Designing an antibody Fv against a bacterial DNA-binding protein

The target is a bacterial DNA-binding protein, or possibly one domain of it: MLNAFRNYNRSNLLEVPKIKDLIYEIRGEQVMLDSDLALAYEVETRRINEAVARNKNKFPERFSWILTEDDLLNLRSQFATSSLKNNYGGRRYDIRVFTEQGVAMLATILKSKTAIEISIHIMDAFVTM

The starting Fv has these heavy (HC) and light (LC) variable domains: VH: QVQLTESGPGLVAPSQSLSITCTVSGFSLSGYSMHWVRQPPGKGLEWLVVIPALGETNYNSALKSRLSISKDNSKSQVFLKMNSLQTDDTAMYYCARGELMDYWGQGTTLTVSS VL: DIELTQSPATLSVTPGDSVSLSCRASQSVDHYLHWYQQKSHESPRLLIKYADDLESGIPSRFSGSGSGTDFTLSINSVETEDFGMYFCQQDESDPLTFGGGTKLEIK

This is the structural model for those sequences.
């Protein structure tokens, strides 16, 4: 698993221990990837990034940012010899990450019953870190 | 505070190559996608290429054989090269930031004249 | 390629009029349609993203609506600084494409 693309089943992803495997440390902050959040919330990654773009005033850089090449290098050091591979289709070439505060803010925007339930599990995963 | 500035040769003869530079400030080039878009005089906008922060460059297929894009994050510069220039490549050339193209440079005019 | 057809090509109005500009896509672009303004001798400026989301710093007299293939940019009570070109742009699929533009001019 760690030497390949992340390919989690959603039902496995909803458990707090599995969500913790998707929390990384970048720039001294615990973060989750937009694609992993999209999988958890059962939306396309574009919907996550659209939510941020529609609500920029609610996402200061300390809540969410676009990964740089240096960030990606840091991320690789958290997987043995494996590296994160970009899964963009179409024009979605950037990877956005969210801190615990960023995910909390995203949860207030996504407001579906599913999003609320998933956000609680994600927050529990951040707290146990 | 975000600024994008294009610079290029201005006038070029047909069949020669173009090199244009986009210099950015107020943000980290390593964290954003960058686009090139052109506008022939009195006409609409044509998307040319995007170079993402991470991942693979994507070219307009109609022009792919003649275009290449690169960047130097340490110099905050994005470079567009276009080969085999024709008179209908005469246009204003813009760089634009991000997937939404929320900031544009002032543009640089290229005239291809025999 | 997704073709975006803007109409009318030119719209002549008096300041204070309210106007609507049309953009029609050759196939669905969902919400992934954006509007740009280009004044004479200036670069394009993002006005509206995702069909209906007004960009920060853009006056509230501008609004957008639509989804799928039919989109509208509305300007309530046109001001003199609003004259210029308006382009729609889609990023649903590659290549990114722009409409041919609508020229908003003084009557």
């Amino acid at each position: 698993m760690l030497n390949a693309f992340r390919n989690y089943n959603r039902s496995n992803l909803l458990e707090v221990p599995k969500i913790k495997d998707l929390i990384y440390e970048i720039r001294g902050e615990q973060v989750m990837l937009d694609s992993d959040l999209a999988l958890a919330y059962e939306v396309e990654t574009r919907r996550i990034n659209e939510a941020v773009a529609r609500n920029k005033n609610k996402f200061p850089e300390r809540f969410s940012w676009i990964l740089t090449e240096d960030d990606l290098l840091n991320l690789r050091s958290q997987f043995a010899t494996s590296s994160l591979k970009n899964n963009y289709g179409g024009r979605r070439y950037d990877i956005r990450v969210f801190t615990e505060q960023g995910v909390a803010m995203l949860a207030t925007i996504l407001k579906s019953k599913t999003a609320i339930e998933i956000s609680i599990h994600i927050m529990d995963a951040f707290v146990t870190m | 505070q975000v600024q994008l500035t294009e610079s290029g040769p201005g006038l070029v003869a047909p069949s020669q190559s173009l090199s244009i530079t986009c210099t950015v400030s107020g943000f980290s080039l390593s964290g954003y996608s960058m686009h090139w878009v052109r506008q022939p005089p009195g006409k609409g906008l044509e998307w040319l290429v995007v170079i993402p922060a991470l991942g693979e460059t994507n070219y307009n297929s109609a022009l792919k054989s003649r275009l290449s894009i690169s960047k130097d994050n340490s110099k905050s510069q994005v470079f567009l090269k276009m080969n085999s220039l024709q008179t209908d490549d005469t246009a204003m050339y813009y760089c634009a930031r991000g997937e939404l193209m929320d900031y544009w440079g002032q543009g640089t005019t290229l005239t291809v004249s025999s | 390629d997704i073709e975006l057809t803007q109409s009318p090509a030119t719209l002549s109005v008096t300041p204070g009029d309210s106007v609507s500009l049309s953009c029609r896509a050759s196939q669905s672009v969902d919400h992934y349609l954006h509007w740009y303004q280009q004044k004479s001798h200036e670069s394009p400026r993002l006005l509206i993203k995702y069909a209906d989301d007004l960009e920060s710093g853009i006056p509230s007299r501008f609004s957008g609506s639509g989804s799928g293939t039919d989109f509208t940019l509305s300007i309530n009570s046109v001001e003199t600084e609003d004259f210029g070109m308006y382009f729609c742009q889609q990023d649903e699929s590659d290549p990114l494409t722009f409409g041919g533009g609508t020229k908003l001019e003084i009557k």

The site includes a helical stretch of the target bearing R46, R47, E50, A53 and R54, and loops bearing T68, R91, Y93 and D94. The LC starts out facing the helical stretch and R91, while the HC meets Y93, D94 and the region around T68. Antibody residues always carry HC or LC and are numbered sequentially along each chain.

All structures and binding outcomes here come from computation, not measurement. Each step is compared with the baseline, the best design up to that point.

1. How is predicted binding affected by the joint replacements HC P52V, LC K49Y and LC Q90W?

Result: Very negatively, and the baseline stays. In the starting design, HC P52 rests against target Y93, LC K49 lies on target A53, and LC Q90 only grazes target R91. The variant cannot be placed reliably on the target. The new aromatic rings may crowd the interface, but no single replacement can be blamed.

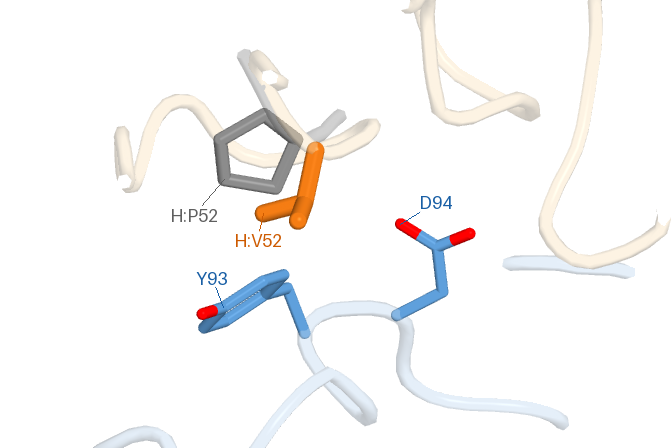
HC P52V, with the variant overlaid on the earlier pose, showing the old side chain in gray, the new one in orange and target Y93 and D94 in blue. Dashes in these pictures mark polar contacts in a single prediction; a bond that most other predictions lack is treated as absent in the text.

2. Does LC E92D leave binding intact in the model?

Result: Yes, essentially untouched, so the baseline is retained. This CDR-L3 glutamate forms a salt bridge with target R46 and a backbone hydrogen bond to target R91. The shorter aspartate has only a backbone hydrogen bond to R46, and HC S30 loses its packing on target T68. The salt bridge therefore seems dispensable.

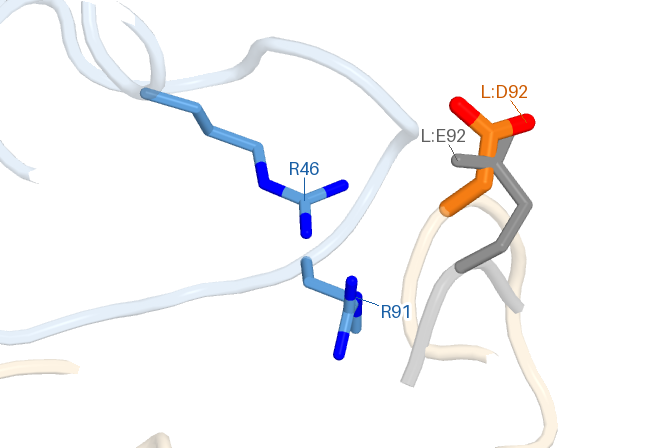
LC E92D beside target R46 and R91.

3. Should LC D91I be considered a predicted downgrade from the baseline?

Result: Yes, a severe one, and it is discarded. LC D91 pairs its charge with target R46, packs against target R91 and makes backbone hydrogen bonds to both. With isoleucine, no dependable pose emerges. A branched, nonpolar side chain probably fits poorly between these arginines and may disturb the loop's backbone bonds.

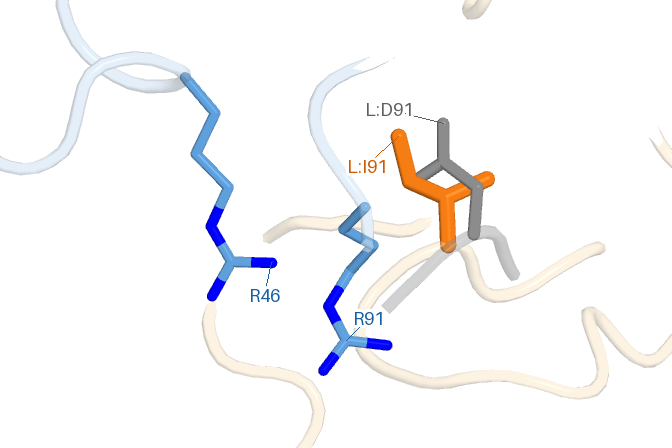
LC D91I with target R46 and R91.

4. Would LC Y50N be expected to tighten or loosen the grip on the target?

Result: Loosen it greatly, so the tyrosine stays. This CDR-L2 residue lies across target E50, A53 and R54, with a backbone hydrogen bond to R54. The asparagine variant has no convincing docked arrangement. Its small amide presumably cannot cover the helix surface as a broad ring does.

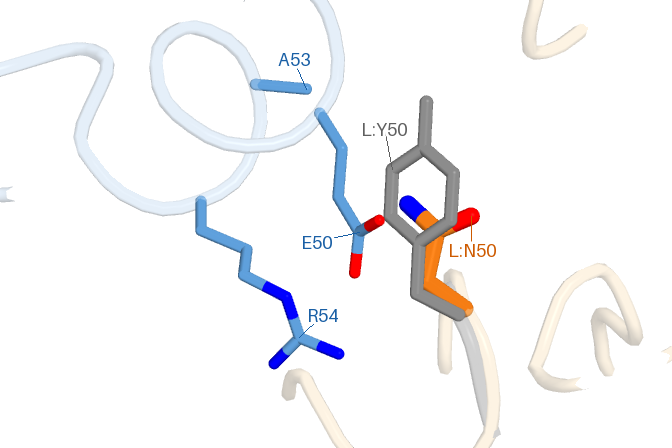
LC Y50N, overlaid on the earlier pose, with target E50, A53 and R54.

5. Is the HC S33T variant modelled as a weaker or stronger partner for the target?

Result: Stronger, it appears, and it becomes the baseline. The CDR-H1 serine hydrogen-bonds to target D94. Threonine preserves that bond and also packs on target Y93. Keeping the hydroxyl while adding a methyl group plausibly explains the gain, even though packing is lost between HC S30 and target T68 and between LC D91 and target R91.

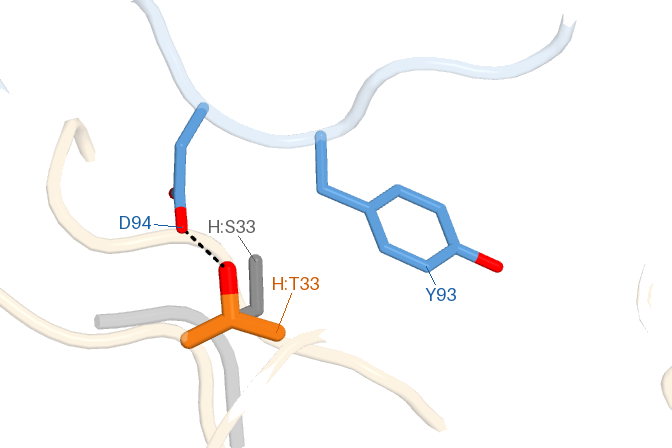
HC S33T next to target Y93 and D94.

6. Are HC N58S, LC Y32L and LC E92Q together a gain or a loss for predicted binding?

Result: Seemingly a large loss, and none is kept. In the current baseline, HC N58 has no consistent contact, LC E92 only brushes target R46 and R91, and LC Y32 packs against R46. The variant's placement is uncertain. Losing the aromatic ring is a reasonable suspect, but this step cannot separate the replacements.

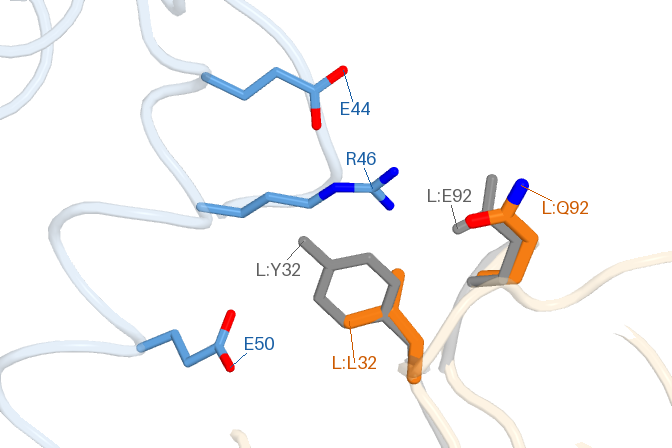
LC E92Q and LC Y32L, overlaid on the earlier pose, with target E44, R46 and E50.

7. How does LC E55I affect computed binding?

Result: Very negatively, leaving the baseline unchanged. LC E55, in CDR-L2, forms a salt bridge with target K56, whereas the isoleucine variant finds no trustworthy pose. Removing the lysine's charge partner is a likely cause.

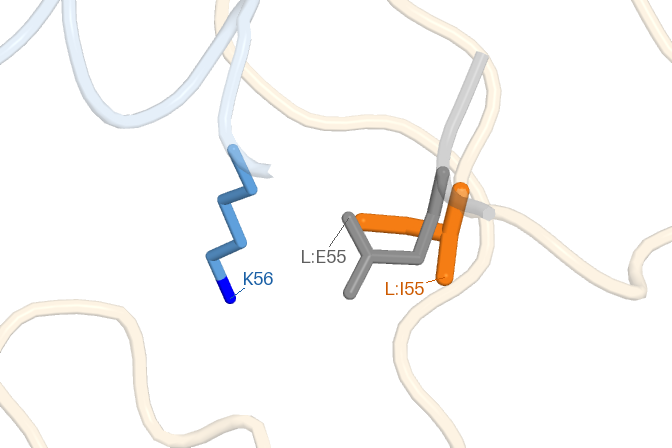
LC E55I near target K56.

8. Does LC D53E leave predicted binding intact?

Result: No, it impairs binding badly and is dropped. LC D53 packs against target R54. Glutamate keeps the charge and adds just one methylene, yet the model no longer settles on a binding mode. Length may matter here, though the contacts do not explain so large an effect.

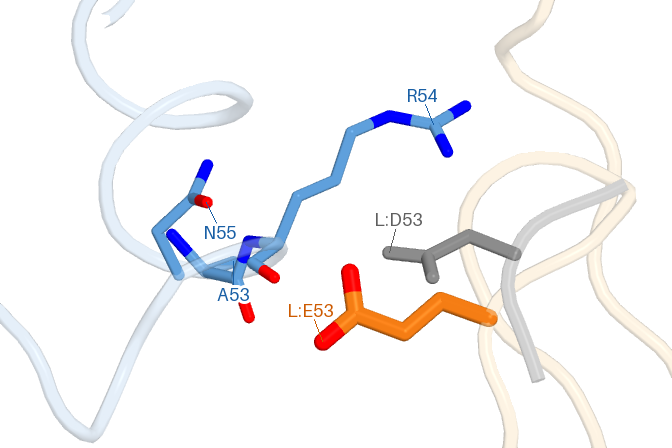
LC D53E with target A53, R54 and N55.

9. Does the model make HC E99M a downgrade from the baseline?

Result: Yes, a steep downgrade, so the glutamate remains. This CDR-H3 residue packs on target Y93 and hydrogen-bonds to its backbone. The methionine variant cannot be positioned with confidence. Methionine has a similar reach but accepts hydrogen bonds poorly, which suggests that the polar tip matters.

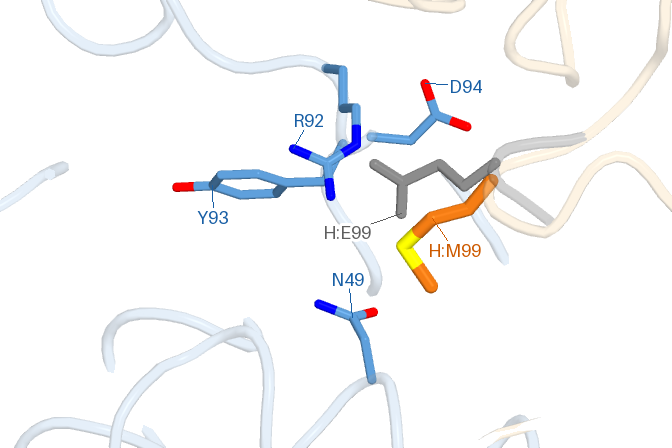
HC E99M among target N49, R92, Y93 and D94.

10. Would LC Y32H tighten or loosen the predicted grip?

Result: Loosen it sharply, and the baseline holds. The CDR-L1 tyrosine leans on target R46, while histidine yields no reliable complex. Its smaller, more polar ring probably offers the arginine a poorer surface, so aromatic character alone seems insufficient.

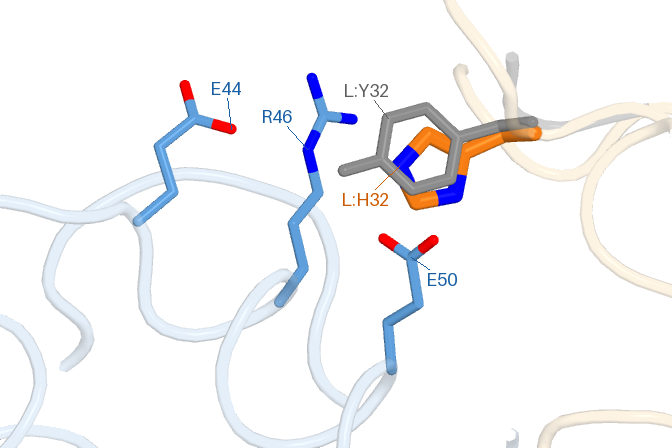
LC Y32H, overlaid on the earlier pose, with target E44, R46 and E50.

11. Is the HC T33N variant expected to be a weaker or stronger partner?

Result: Much weaker, it appears, and threonine is kept. HC T33 packs on target Y93 and hydrogen-bonds to target D94. With asparagine, the pose is unresolved. Both serine and threonine are accommodated, so the position likely suits a compact hydroxyl better than a longer amide.

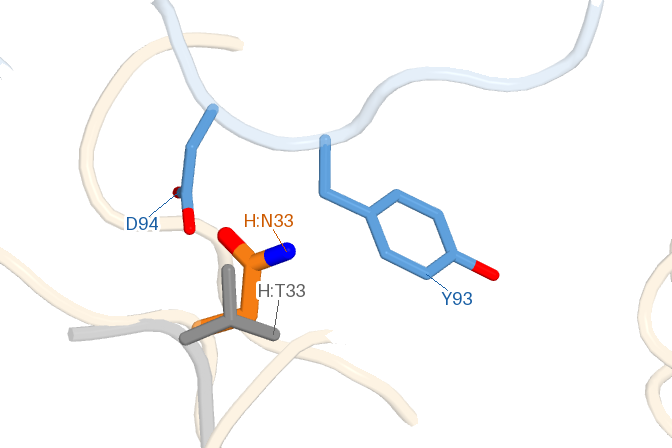
HC T33N, overlaid on the earlier pose, with target Y93 and D94.

12. Is HC S30A a gain or a loss for modelled binding?

Result: Seemingly a gain, making it the new baseline. The CDR-H1 serine only skims target L67, T68 and E69, whereas alanine packs on T68. A methyl group may suit this edge better than a hydroxyl with no steady partner. The contacts explain this only partly, since HC T33 loses its packing on target Y93, HC L54 its packing on T68, and HC N73 its hydrogen bond to E69.

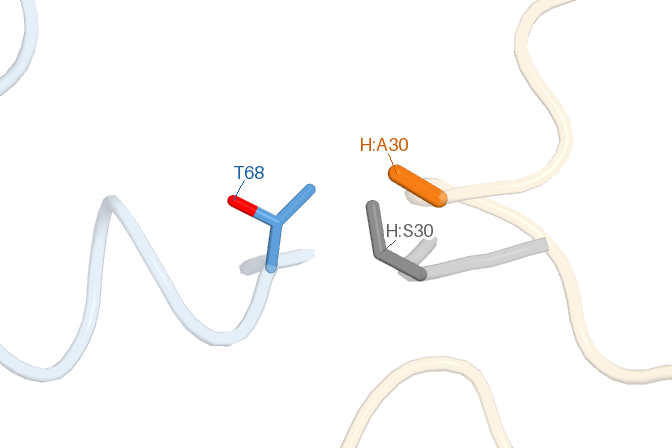
HC S30A beside target T68.

13. How is predicted binding affected by combining HC V50L, HC P52G and LC Y32W?

Result: Positively, and all three enter the baseline. In CDR-H2, HC L50 packs on target Y93 as valine did, while HC G52 largely gives up proline's contact with that ring. LC W32 extends the tyrosine's contact with target R46 to R47 and E50.

The pose also shifts. HC S28 now packs on target T68 and hydrogen-bonds to the backbone of target E69, which HC A30 also meets. HC L54 leaves E69, HC A53 loses a backbone hydrogen bond to target D94, and HC D102 loses its salt bridge with target K56. The larger ring and more flexible loop could both help, but the credit belongs to the combination.

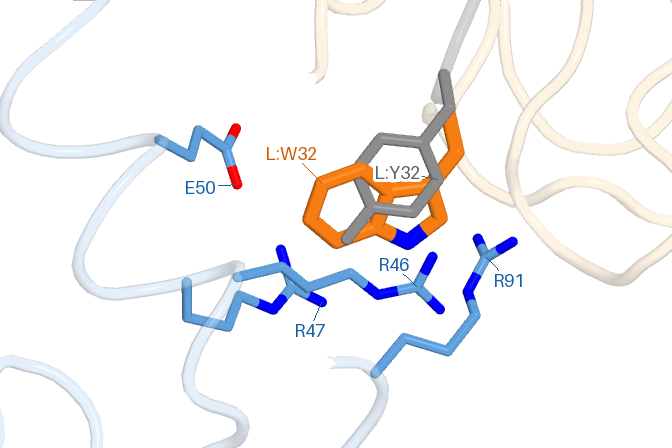
LC Y32W with target R46, R47, E50 and R91.

14. Does HC L50F leave binding intact, as computed?

Result: Yes, essentially unchanged, so leucine stays. Leucine packs on target Y93, while phenylalanine lies against target R91 and R92 instead. One packing surface apparently substitutes for another.

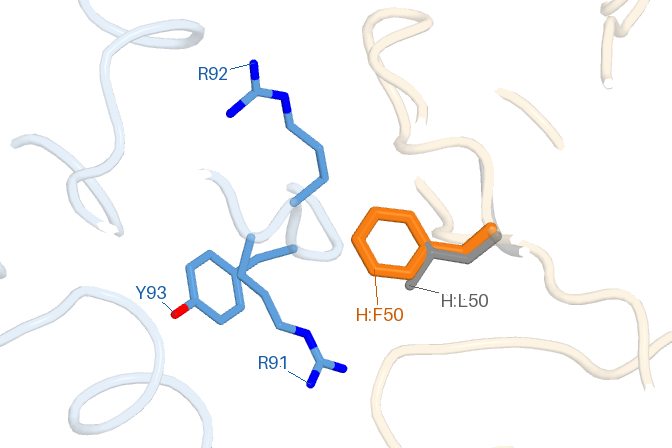
HC L50F with target R91, R92 and Y93.

The best design is the one from step 13, carrying HC S30A, HC S33T, HC V50L, HC P52G and LC Y32W. Its predicted binding is far better than the start's, and its interface is modelled with confidence.

Its sequences are: VH: QVQLTESGPGLVAPSQSLSITCTVSGFSLAGYTMHWVRQPPGKGLEWLVLIGALGETNYNSALKSRLSISKDNSKSQVFLKMNSLQTDDTAMYYCARGELMDYWGQGTTLTVSS VL: DIELTQSPATLSVTPGDSVSLSCRASQSVDHWLHWYQQKSHESPRLLIKYADDLESGIPSRFSGSGSGTDFTLSINSVETEDFGMYFCQQDESDPLTFGGGTKLEIK

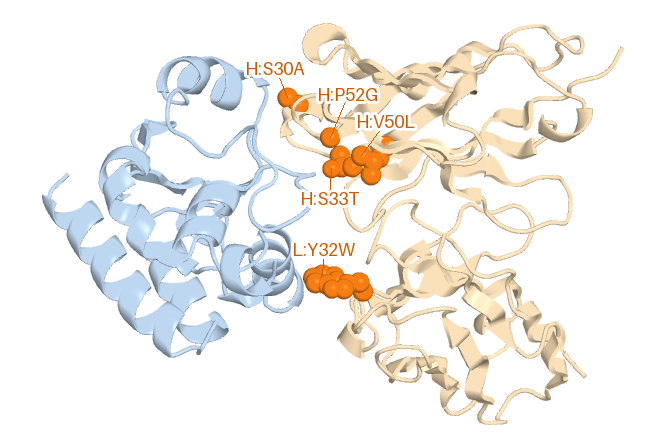
The final complex, with the target in pale blue, the binder in pale orange and side chains that differ from the start as orange spheres.

Against the target's helical stretch, the predictions favor broad aromatic rings: tyrosine at LC 50, and tyrosine or tryptophan at LC 32, with tryptophan tested only in combination. They also favor keeping LC D53, LC E55 and LC D91 on this basic surface. In the final model, LC D30, LC D52 and LC D94 pair with target R47, R54 and R91 respectively, though these positions are never varied.

Around target Y93 and D94, the predictions favor threonine at HC 33, glutamate at HC 99 and a hydrophobic side chain at HC 50. Alanine suits HC 30, near target T68 and E69, and LC 92 accepts either acid. The replacements to avoid are smaller side chains at LC 32 or LC 50, nonpolar ones at LC 55, LC 91 or HC 99, and even modest lengthening to glutamate at LC 53 or asparagine at HC 33.